# Helices Against a Small Fold: Building a Binder for ThiS

The target is the thiamine biosynthesis protein ThiS from an unclassified Saccharospirillum.

Target sequence: MALFVNGEVVQLDSGTTLAALMNERYGERDNMAVALNRMVVPRADWARTELNQADRLDVFHAVAGG

Starting binder sequence: MARYRVEANGRVVEVEGESKALGYLLFALAANSTQMSVEEFAEKYAGNTLERVLDFAKSMGFRLLEFEESEDSLRFVLEADDLRITVERID

Folding the sequences together gives this model.
């Protein structure tokens, strides 16, 4: 399937979760924040959030030092 | 529509509507990650509820302080390290 990450097209296997994508692209980094289709997604929800064709994911670095 | 004050990063903004105020809060959380104007950002993310926004901020390491909510009021503070964000209904 194809989706958008910060406007860039990304190809993924069907059934890929948000947690799997974040781990693969960014590793286990702190201070990462995401919105899926304009809805912010808390980190606790990443593992149960499945990605779909044409989803739009916005990935941010949090401004908080931590 | 109620008016709100959002104070973050040494700046204060007064806006009409809770959704717009929450959008400004989200902008303060993500400001260095976007070239979008704060107005465009607030509109883009206006569909997020108070509960969702607070859960999101906590997942980013903020603690919720001074939370008061009633029929006619809303005030809370989010704090992490040196950063403090205040949202308050002001009318």
């Amino acid at each position: 399937m194809a989706l958008f990450v910060n406007g860039e097209v990304v190809q993924l296997d069907s059934g890929t979760t948000l947690a799997a994508l974040m781990n693969e692209r960014y590793g286990e980094r702190d201070n990462m924040a995401v919105a899926l289709n304009r809805m912010v997604v808390p980190r606790a929800d990443w593992a149960r959030t499945e990605l779909n064709q044409a989803d739009r994911l916005d990935v941010f670095h949090a401004v908080a030092g931590g | 529509m109620a008016r709100y004050r959002v104070e973050a990063n040494g700046r204060v903004v007064e806006v009409e509507g809770e959704s717009k105020a929450l959008g400004y809060l989200l902008f303060a959380l993500a400001a260095n990650s976007t070239q979008m104007s704060v107005e465009e950002f607030a509109e883009k993310y206006a569909g997020n509820t108070l509960e969702r926004v607070l859960d999101f901020a906590k997942s980013m390491g903020f603690r919720l302080l001074e939370f008061e909510e009633s029929e006619d009021s809303l005030r809370f503070v989010l704090e992490a390290d040196d950063l403090r964000i205040t949202v308050e209904r002001i009318d």

Nothing here was measured in a laboratory: the structures are computed, and so is the call on each change, which rests on how convincing the modelled interface looks.

## Helices 1 and 2, facing F60, R38 and D58

The first step is A30->L. A30 sits on the binder's helix 1, where its small side chain rests against the target's F60. The A30->L variant probably binds the target worse, by prediction, so the starting design remains the running best. The model gives no trustworthy placement for L30, so its new contacts can't be read. A likely reason is size: leucine needs more room beside F60 than alanine does.

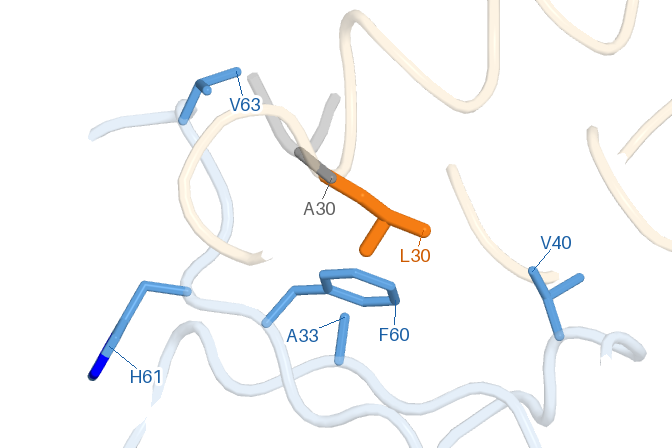
The A30->L change laid onto the earlier pose: old side chain gray, new one orange, and the target's A33, V40, F60, H61 and V63 blue. Each close-up shows one of several predicted models, with close polar atoms joined by dashes; the text counts only contacts that most of the models share.

The next step combines A28->I + K44->R + V53->L. A28, on helix 1, only grazes the target's V63, and V53, on helix 3, has no steady contact with the target. K44, on helix 2, does more: it lies along the target's R38 and forms a salt bridge with the target's D58. With all three changes in place, the binder plausibly binds the target worse, according to the model, and the running best stands. No reliable pose emerges. Arginine keeps lysine's positive charge, so loss of charge can't be the explanation, and the contacts don't show which change matters.

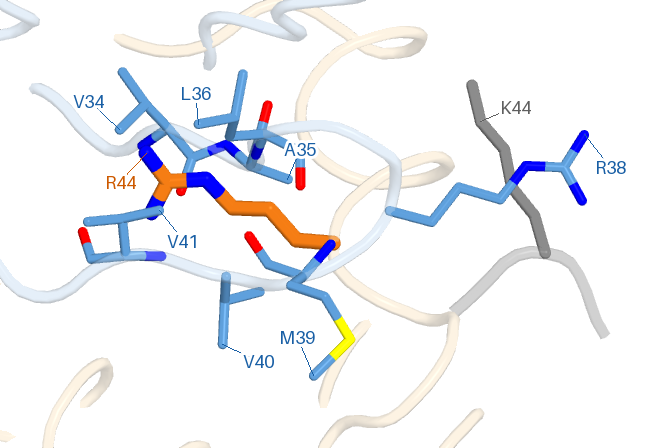
K44->R laid onto the earlier pose, near the target's V34, A35, L36, R38, M39, V40 and V41.

## Helix 3 over V40 and P42

Now R52->L, on helix 3. R52 lies against the target's M39 and V40, and its side chain hydrogen-bonds to the backbone of V40. Predicted binding to the target after R52->L: much improved, tentatively. The change is carried forward.

L52 now touches the target's V40 and P42, and the whole pose shifts. The binder's D55 gains contact with P42, F56 reaches F60, and S59 trades its contact with P42 for a backbone-to-backbone hydrogen bond with M32. On helix 1, L26 loses its contact with V40, and L29 its backbone hydrogen bond with V63. Leucine is greasy and uncharged, which probably suits V40 and P42 better than arginine's charge does.

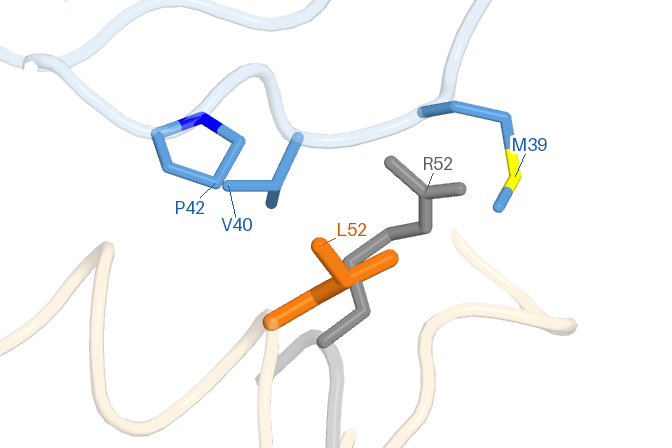
R52->L beside the target's M39, V40 and P42.

## Helix 2 and the loops, around R38 and D58

This step is N32->W + K44->E + N48->W, made on the design with L52. N32 lies in a loop and makes only marginal contact with the target's V63. K44 still has its salt bridge with D58. N48, in the loop before helix 3, touches the target's M39 and V40, and its side chain hydrogen-bonds to the backbone of R38 and V40. In the model, this combination leaves the binder's hold on the target far looser than the running best's, which is kept. The new contacts can't be read with confidence. Glutamate would place a negative charge near the negative D58, a probable handicap, but the step doesn't separate it from the two tryptophans.

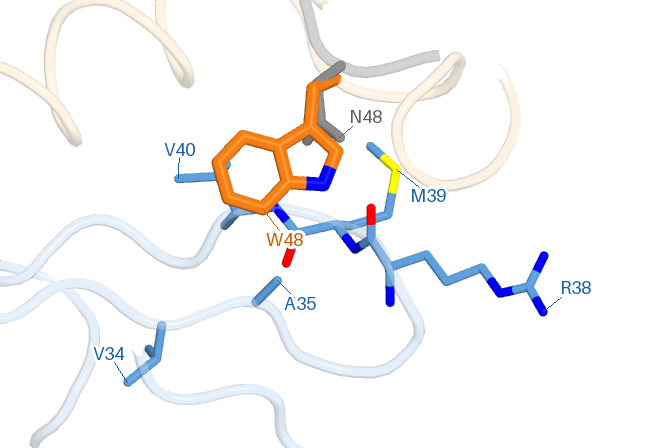
N48->W laid onto the earlier pose, near the target's V34, A35, R38, M39 and V40.

Next comes A30->W + K44->Q + G61->T. A30 rests on F60, K44 pairs with D58, and G61, in the loop after helix 3, brushes the target's N31. As for this trio, the binder is predicted to bind the target far more loosely, and none of it is kept. The interface isn't placed reliably. Neutral glutamine can't form a salt bridge with D58, which may contribute, though the tryptophan and threonine changed too.

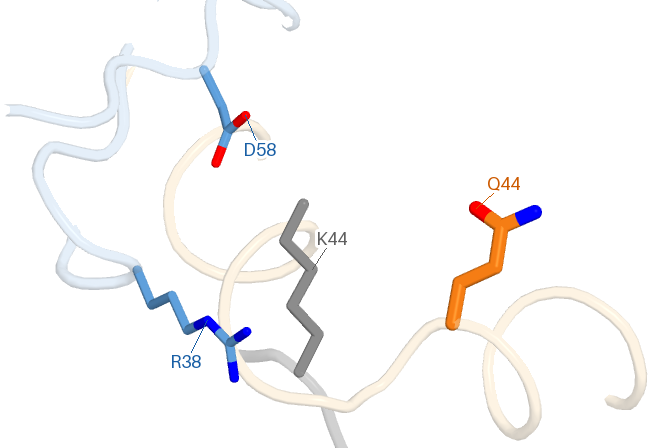
K44->Q laid onto the earlier pose, with the target's R38 and D58.

## From the N48 loop into helix 3

Here the changes are K44->F + N48->L + L52->I. They alter the salt bridge to D58, the side-chain hydrogen bonds to the backbone of R38 and V40, and the greasy contact with V40 and P42. This variant probably binds the target far worse, by prediction, so the running best is unchanged. There is no dependable pose to inspect. Leucine at 48 can't make asparagine's side-chain hydrogen bonds, a plausible part of the loss, but the three effects remain tangled.

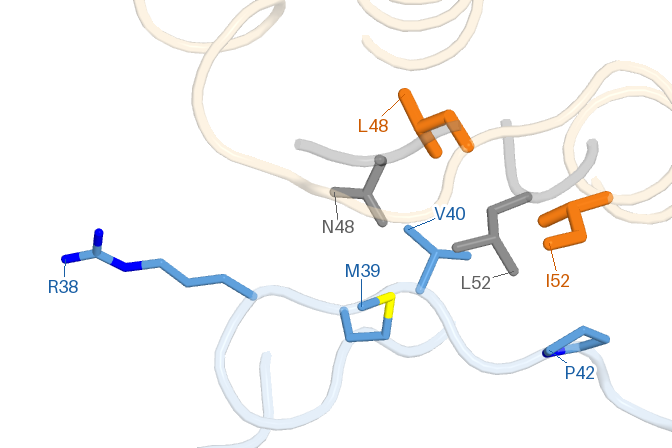
N48->L and L52->I near the target's R38, M39, V40 and P42.

The following step tests one position alone: L52->F, where L52 sits against the target's V40 and P42. With F52 in place, the binder plausibly binds the target much worse in the model's view, and L52 stays. The model doesn't settle on a pose. Phenylalanine is also greasy, so greasiness alone isn't enough; its bulkier ring probably fits poorly here.

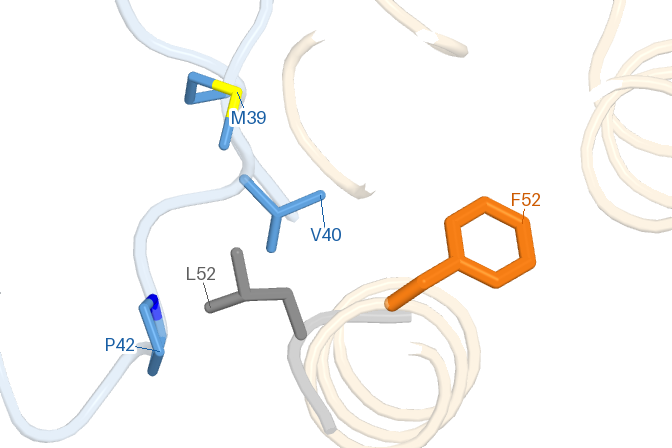
L52->F laid onto the earlier pose, beside the target's M39, V40 and P42.

N48->R + L52->M + F56->M comes next. N48 and L52 hold the contacts already described, while F56, on helix 3, touches the target's A33, V40 and F60. Predicted binding to the target after these changes: greatly reduced, tentatively. The running best carries on. With no firm pose, the new contacts are unknown. Methionine at 56 gives up the aromatic ring that met F60, which may hurt, but nothing isolates it from the other two changes.

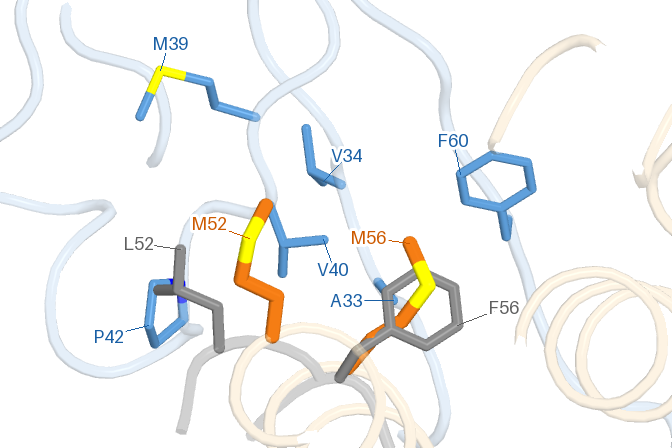
F56->M and L52->M near the target's A33, V34, M39, V40, P42 and F60.

The next step is D55->E. D55, on helix 3, rests against the target's P42. D55->E leaves the binder's predicted hold on the target tighter than the running best's, and E55 is carried forward. E55 still touches P42, and the charge is the same. Glutamate is slightly longer, but the listed contacts don't explain the gain.

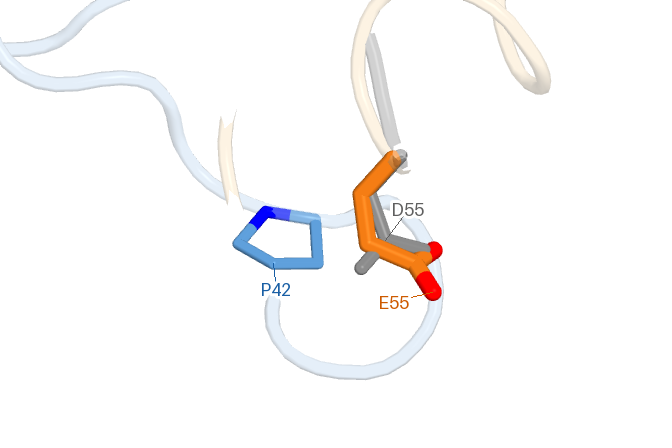
D55->E beside the target's P42.

Then L26->I + E55->R + F56->L. L26, on helix 1, has only a fleeting contact with the target's V40; E55 rests on P42; F56 touches A33, V40 and F60. As for this combination, the model expects the binder to hold the target far more loosely, so all three originals stay. No pose can be trusted. Leucine at 56 lacks an aromatic ring and arginine at 55 reverses the charge; either could matter, and this step can't say which.

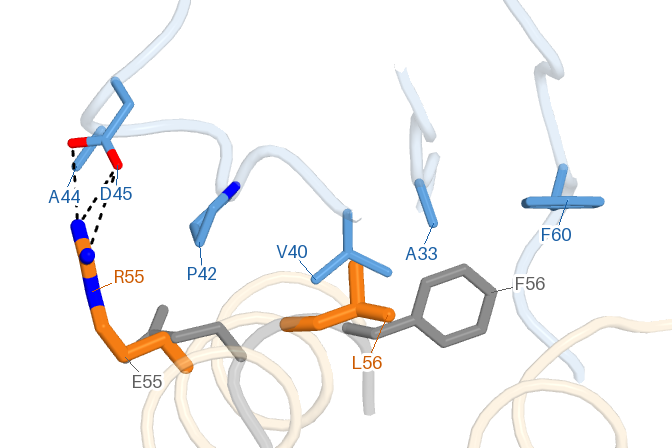
F56->L and E55->R near the target's A33, V40, P42, A44, D45 and F60.

## The end of helix 3, beside M32, A33 and F60

The walk moves along helix 3 with Q35->E + G47->A + M60->L. Q35 is in a loop without steady target contact, and G47, also in a loop, just reaches the target's M39. M60 lies against the target's A33, F60 and H61. This variant probably binds the target about equally well, by prediction, so the running best is left as it was. L60 keeps M60's contacts and adds the target's M32, while E35 and A47 touch no more than their predecessors. Leucine and methionine are both greasy and similar in size, which fits the small effect.

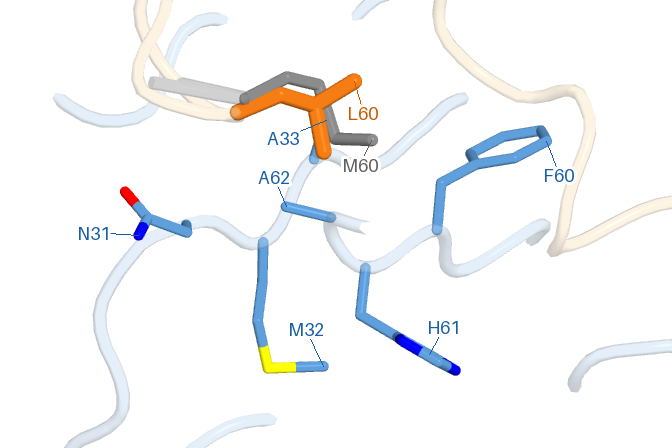
M60->L near the target's N31, M32, A33, F60, H61 and A62.

A close relative follows: E39->D + G47->A + M60->L. E39, on helix 2, has no steady contact with the target; the other two positions are as before. With these changes in place, the binder plausibly binds the target the same, as modelled, and the running best again stays. L60 gains M32 once more, and D39 still makes no steady contact. Shortening an acidic side chain that doesn't engage the target would be expected to matter little.

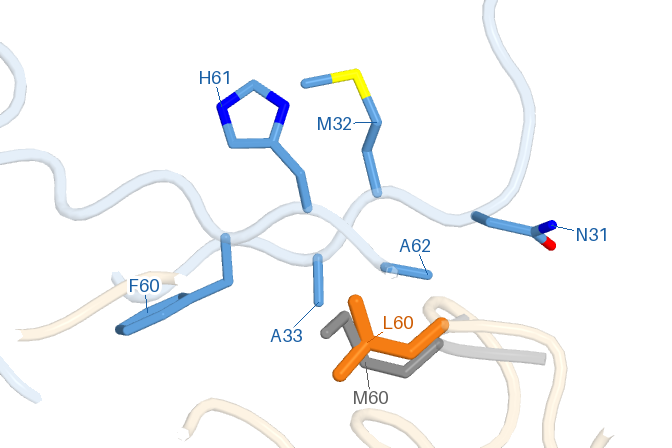
M60->L, from the set with E39->D, near the target's N31, M32, A33, F60, H61 and A62.

Now A30->M + L52->F + F56->W, at positions facing the target's F60, V40, P42 and A33. Predicted binding to the target after this set: greatly reduced, tentatively. None of it is kept, and no new contact can be read reliably. Every replacement is bulkier than the original, so crowding is a fair guess. L52->F was already predicted to be very harmful alone, so this step says little about the other two.

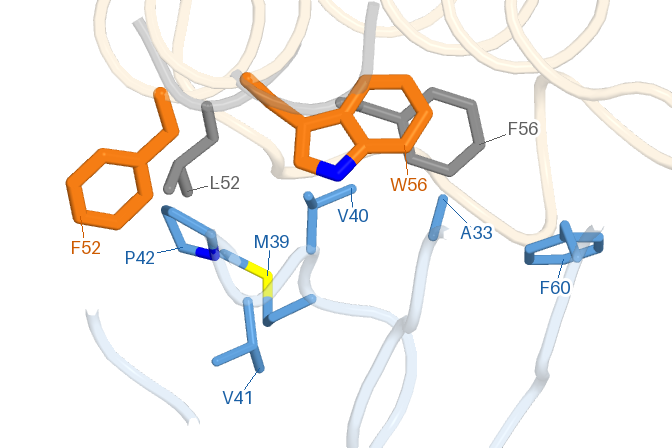
F56->W and L52->F near the target's A33, M39, V40, V41, P42 and F60.

The next set is A31->G + S59->D + M60->L. A31, in the loop after helix 1, has no steady target contact. S59, near the end of helix 3, touches A33, and its backbone hydrogen-bonds to the backbone of M32. M60 has its contacts with A33, F60 and H61. In the model, this set leaves the binder's hold on the target tighter than the running best's, and all three changes are carried forward.

D59 keeps the contacts of S59 and adds the target's R43, both touching it and hydrogen-bonding through its side chain to R43's backbone. L60 again reaches M32, and G31 still touches nothing steadily. A negative aspartate near the positive R43 is a likely benefit, but the gain belongs to the set.

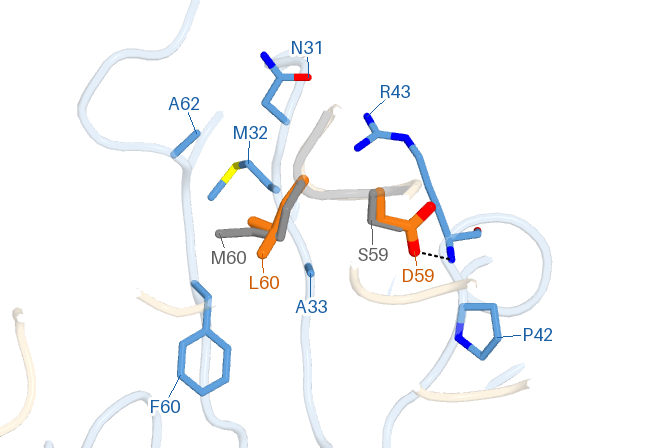
M60->L and S59->D near the target's N31, M32, A33, P42, R43, F60 and A62.

## Single positions along the interface

F56->V is next, on its own. F56 bridges the target's A33, V40 and F60. As for F56->V, the model expects this binder to hold the target far more loosely, and F56 stays. V56 keeps only V40. Elsewhere, D59 loses its backbone hydrogen bond with M32 and its contact with A33, and L60 swaps F60 for A62. L26 gains V40 and Y45 gains F60, evidently without making up the loss. Valine is smaller and has no ring, so it probably leaves space unfilled.

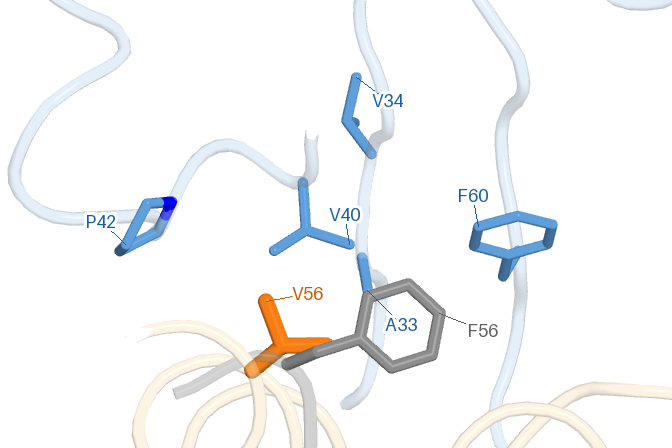
F56->V near the target's A33, V34, V40, P42 and F60.

Then Y45->S, on helix 2. Y45 lies against the target's A35 and R38 and hydrogen-bonds to D58. The Y45->S variant probably binds the target far worse, by prediction, and Y45 is retained. S45 hardly reaches R38. Nearby, K44 loses its salt bridge with D58 and ends up close to the like-charged R38, F41 loses F60, and N48 loses its contact with V40. Serine is probably just too small to replace tyrosine.

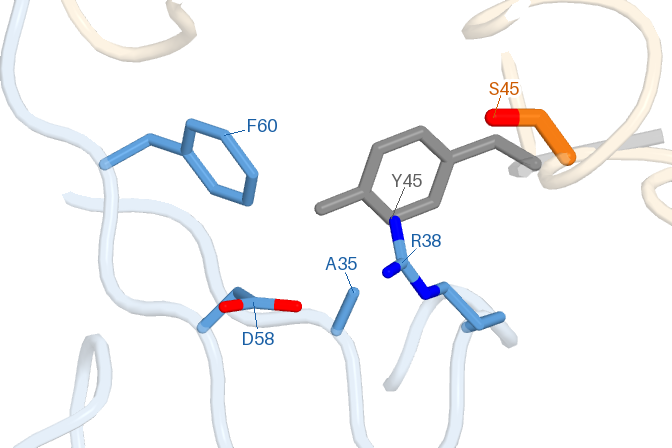
Y45->S near the target's A35, R38, D58 and F60.

D59->N tests the aspartate by itself. D59 touches the target's A33 and R43, pairs backbone to backbone with M32, and hydrogen-bonds to R43's backbone through its side chain. With N59 in place, the binder plausibly binds the target worse, as predicted, so D59 stays. N59 keeps everything except the side-chain hydrogen bond to R43. Asparagine also lacks the negative charge, which probably suited R43.

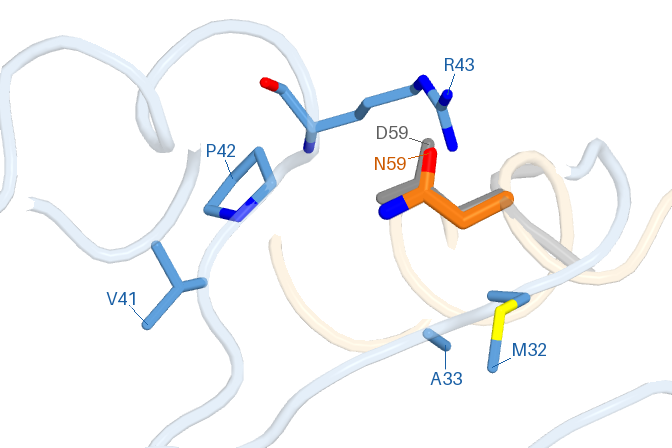
D59->N near the target's M32, A33, V41, P42 and R43.

N48->F returns to the loop before helix 3, where N48 touches M39 and V40 and hydrogen-bonds to the backbone of R38 and V40. Predicted binding to the target after N48->F: greatly reduced, tentatively. N48 stays. The pose is too uncertain to read, but phenylalanine's side chain can't form those hydrogen bonds, a likely cost.

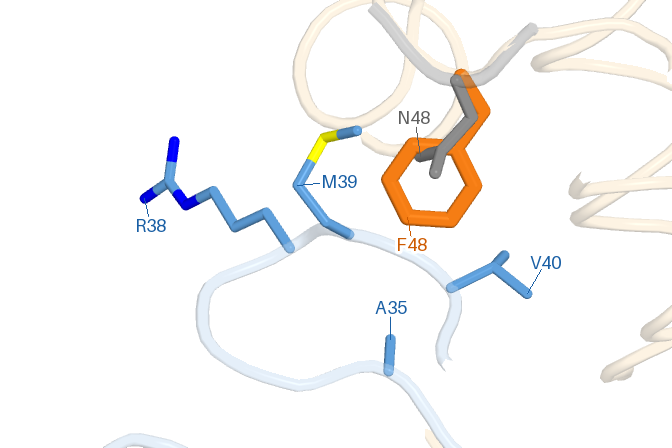
N48->F laid onto the earlier pose, near the target's A35, R38, M39 and V40.

The best design overall is therefore the one carrying R52->L, D55->E, A31->G, S59->D and M60->L, predicted to bind far better than the start.

Final binder sequence: MARYRVEANGRVVEVEGESKALGYLLFALAGNSTQMSVEEFAEKYAGNTLELVLEFAKDLGFRLLEFEESEDSLRFVLEADDLRITVERID

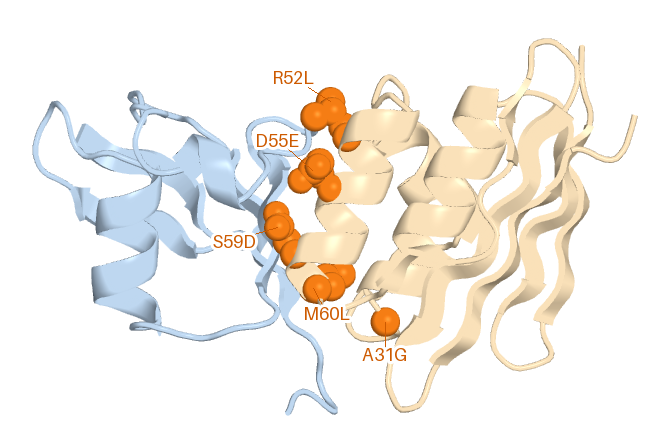
The whole final complex, with the target pale blue, the binder pale orange, and side chains that differ from the start as orange spheres.

## What this target wants from a binder

The predictions favor a helix 3 that is greasy in the middle and acidic at its edges. Position 52 wants leucine against V40 and P42: arginine was much poorer, phenylalanine failed alone, and isoleucine and methionine appeared only in failing sets. Position 56 wants phenylalanine across A33, V40 and F60. Valine failed alone; methionine, leucine and tryptophan failed only in company. Position 60 accepts leucine or methionine with little apparent difference.

At 55, glutamate is favored over aspartate, for reasons the contacts don't reveal. At 59, aspartate is favored over asparagine beside R43; its advantage over serine is likely but was never isolated.

Around R38 and D58, the predictions favor tyrosine at 45 and a polar asparagine at 48, whose side chain reaches the target's backbone. Lysine at 44 has a sensible partner in D58, but its replacements were always tested alongside other changes, so its importance is only suggested. On helix 1, position 30 favors a small alanine beside F60: leucine did worse alone, and the larger tryptophan and methionine were in failing sets.

What to avoid, then, is bulk at 30 and 52, a shrunken side chain at 45 or 56, and a greasy one at 48. Positions with little target contact, such as 35, 39 and 47, offer little to gain from the changes tried here.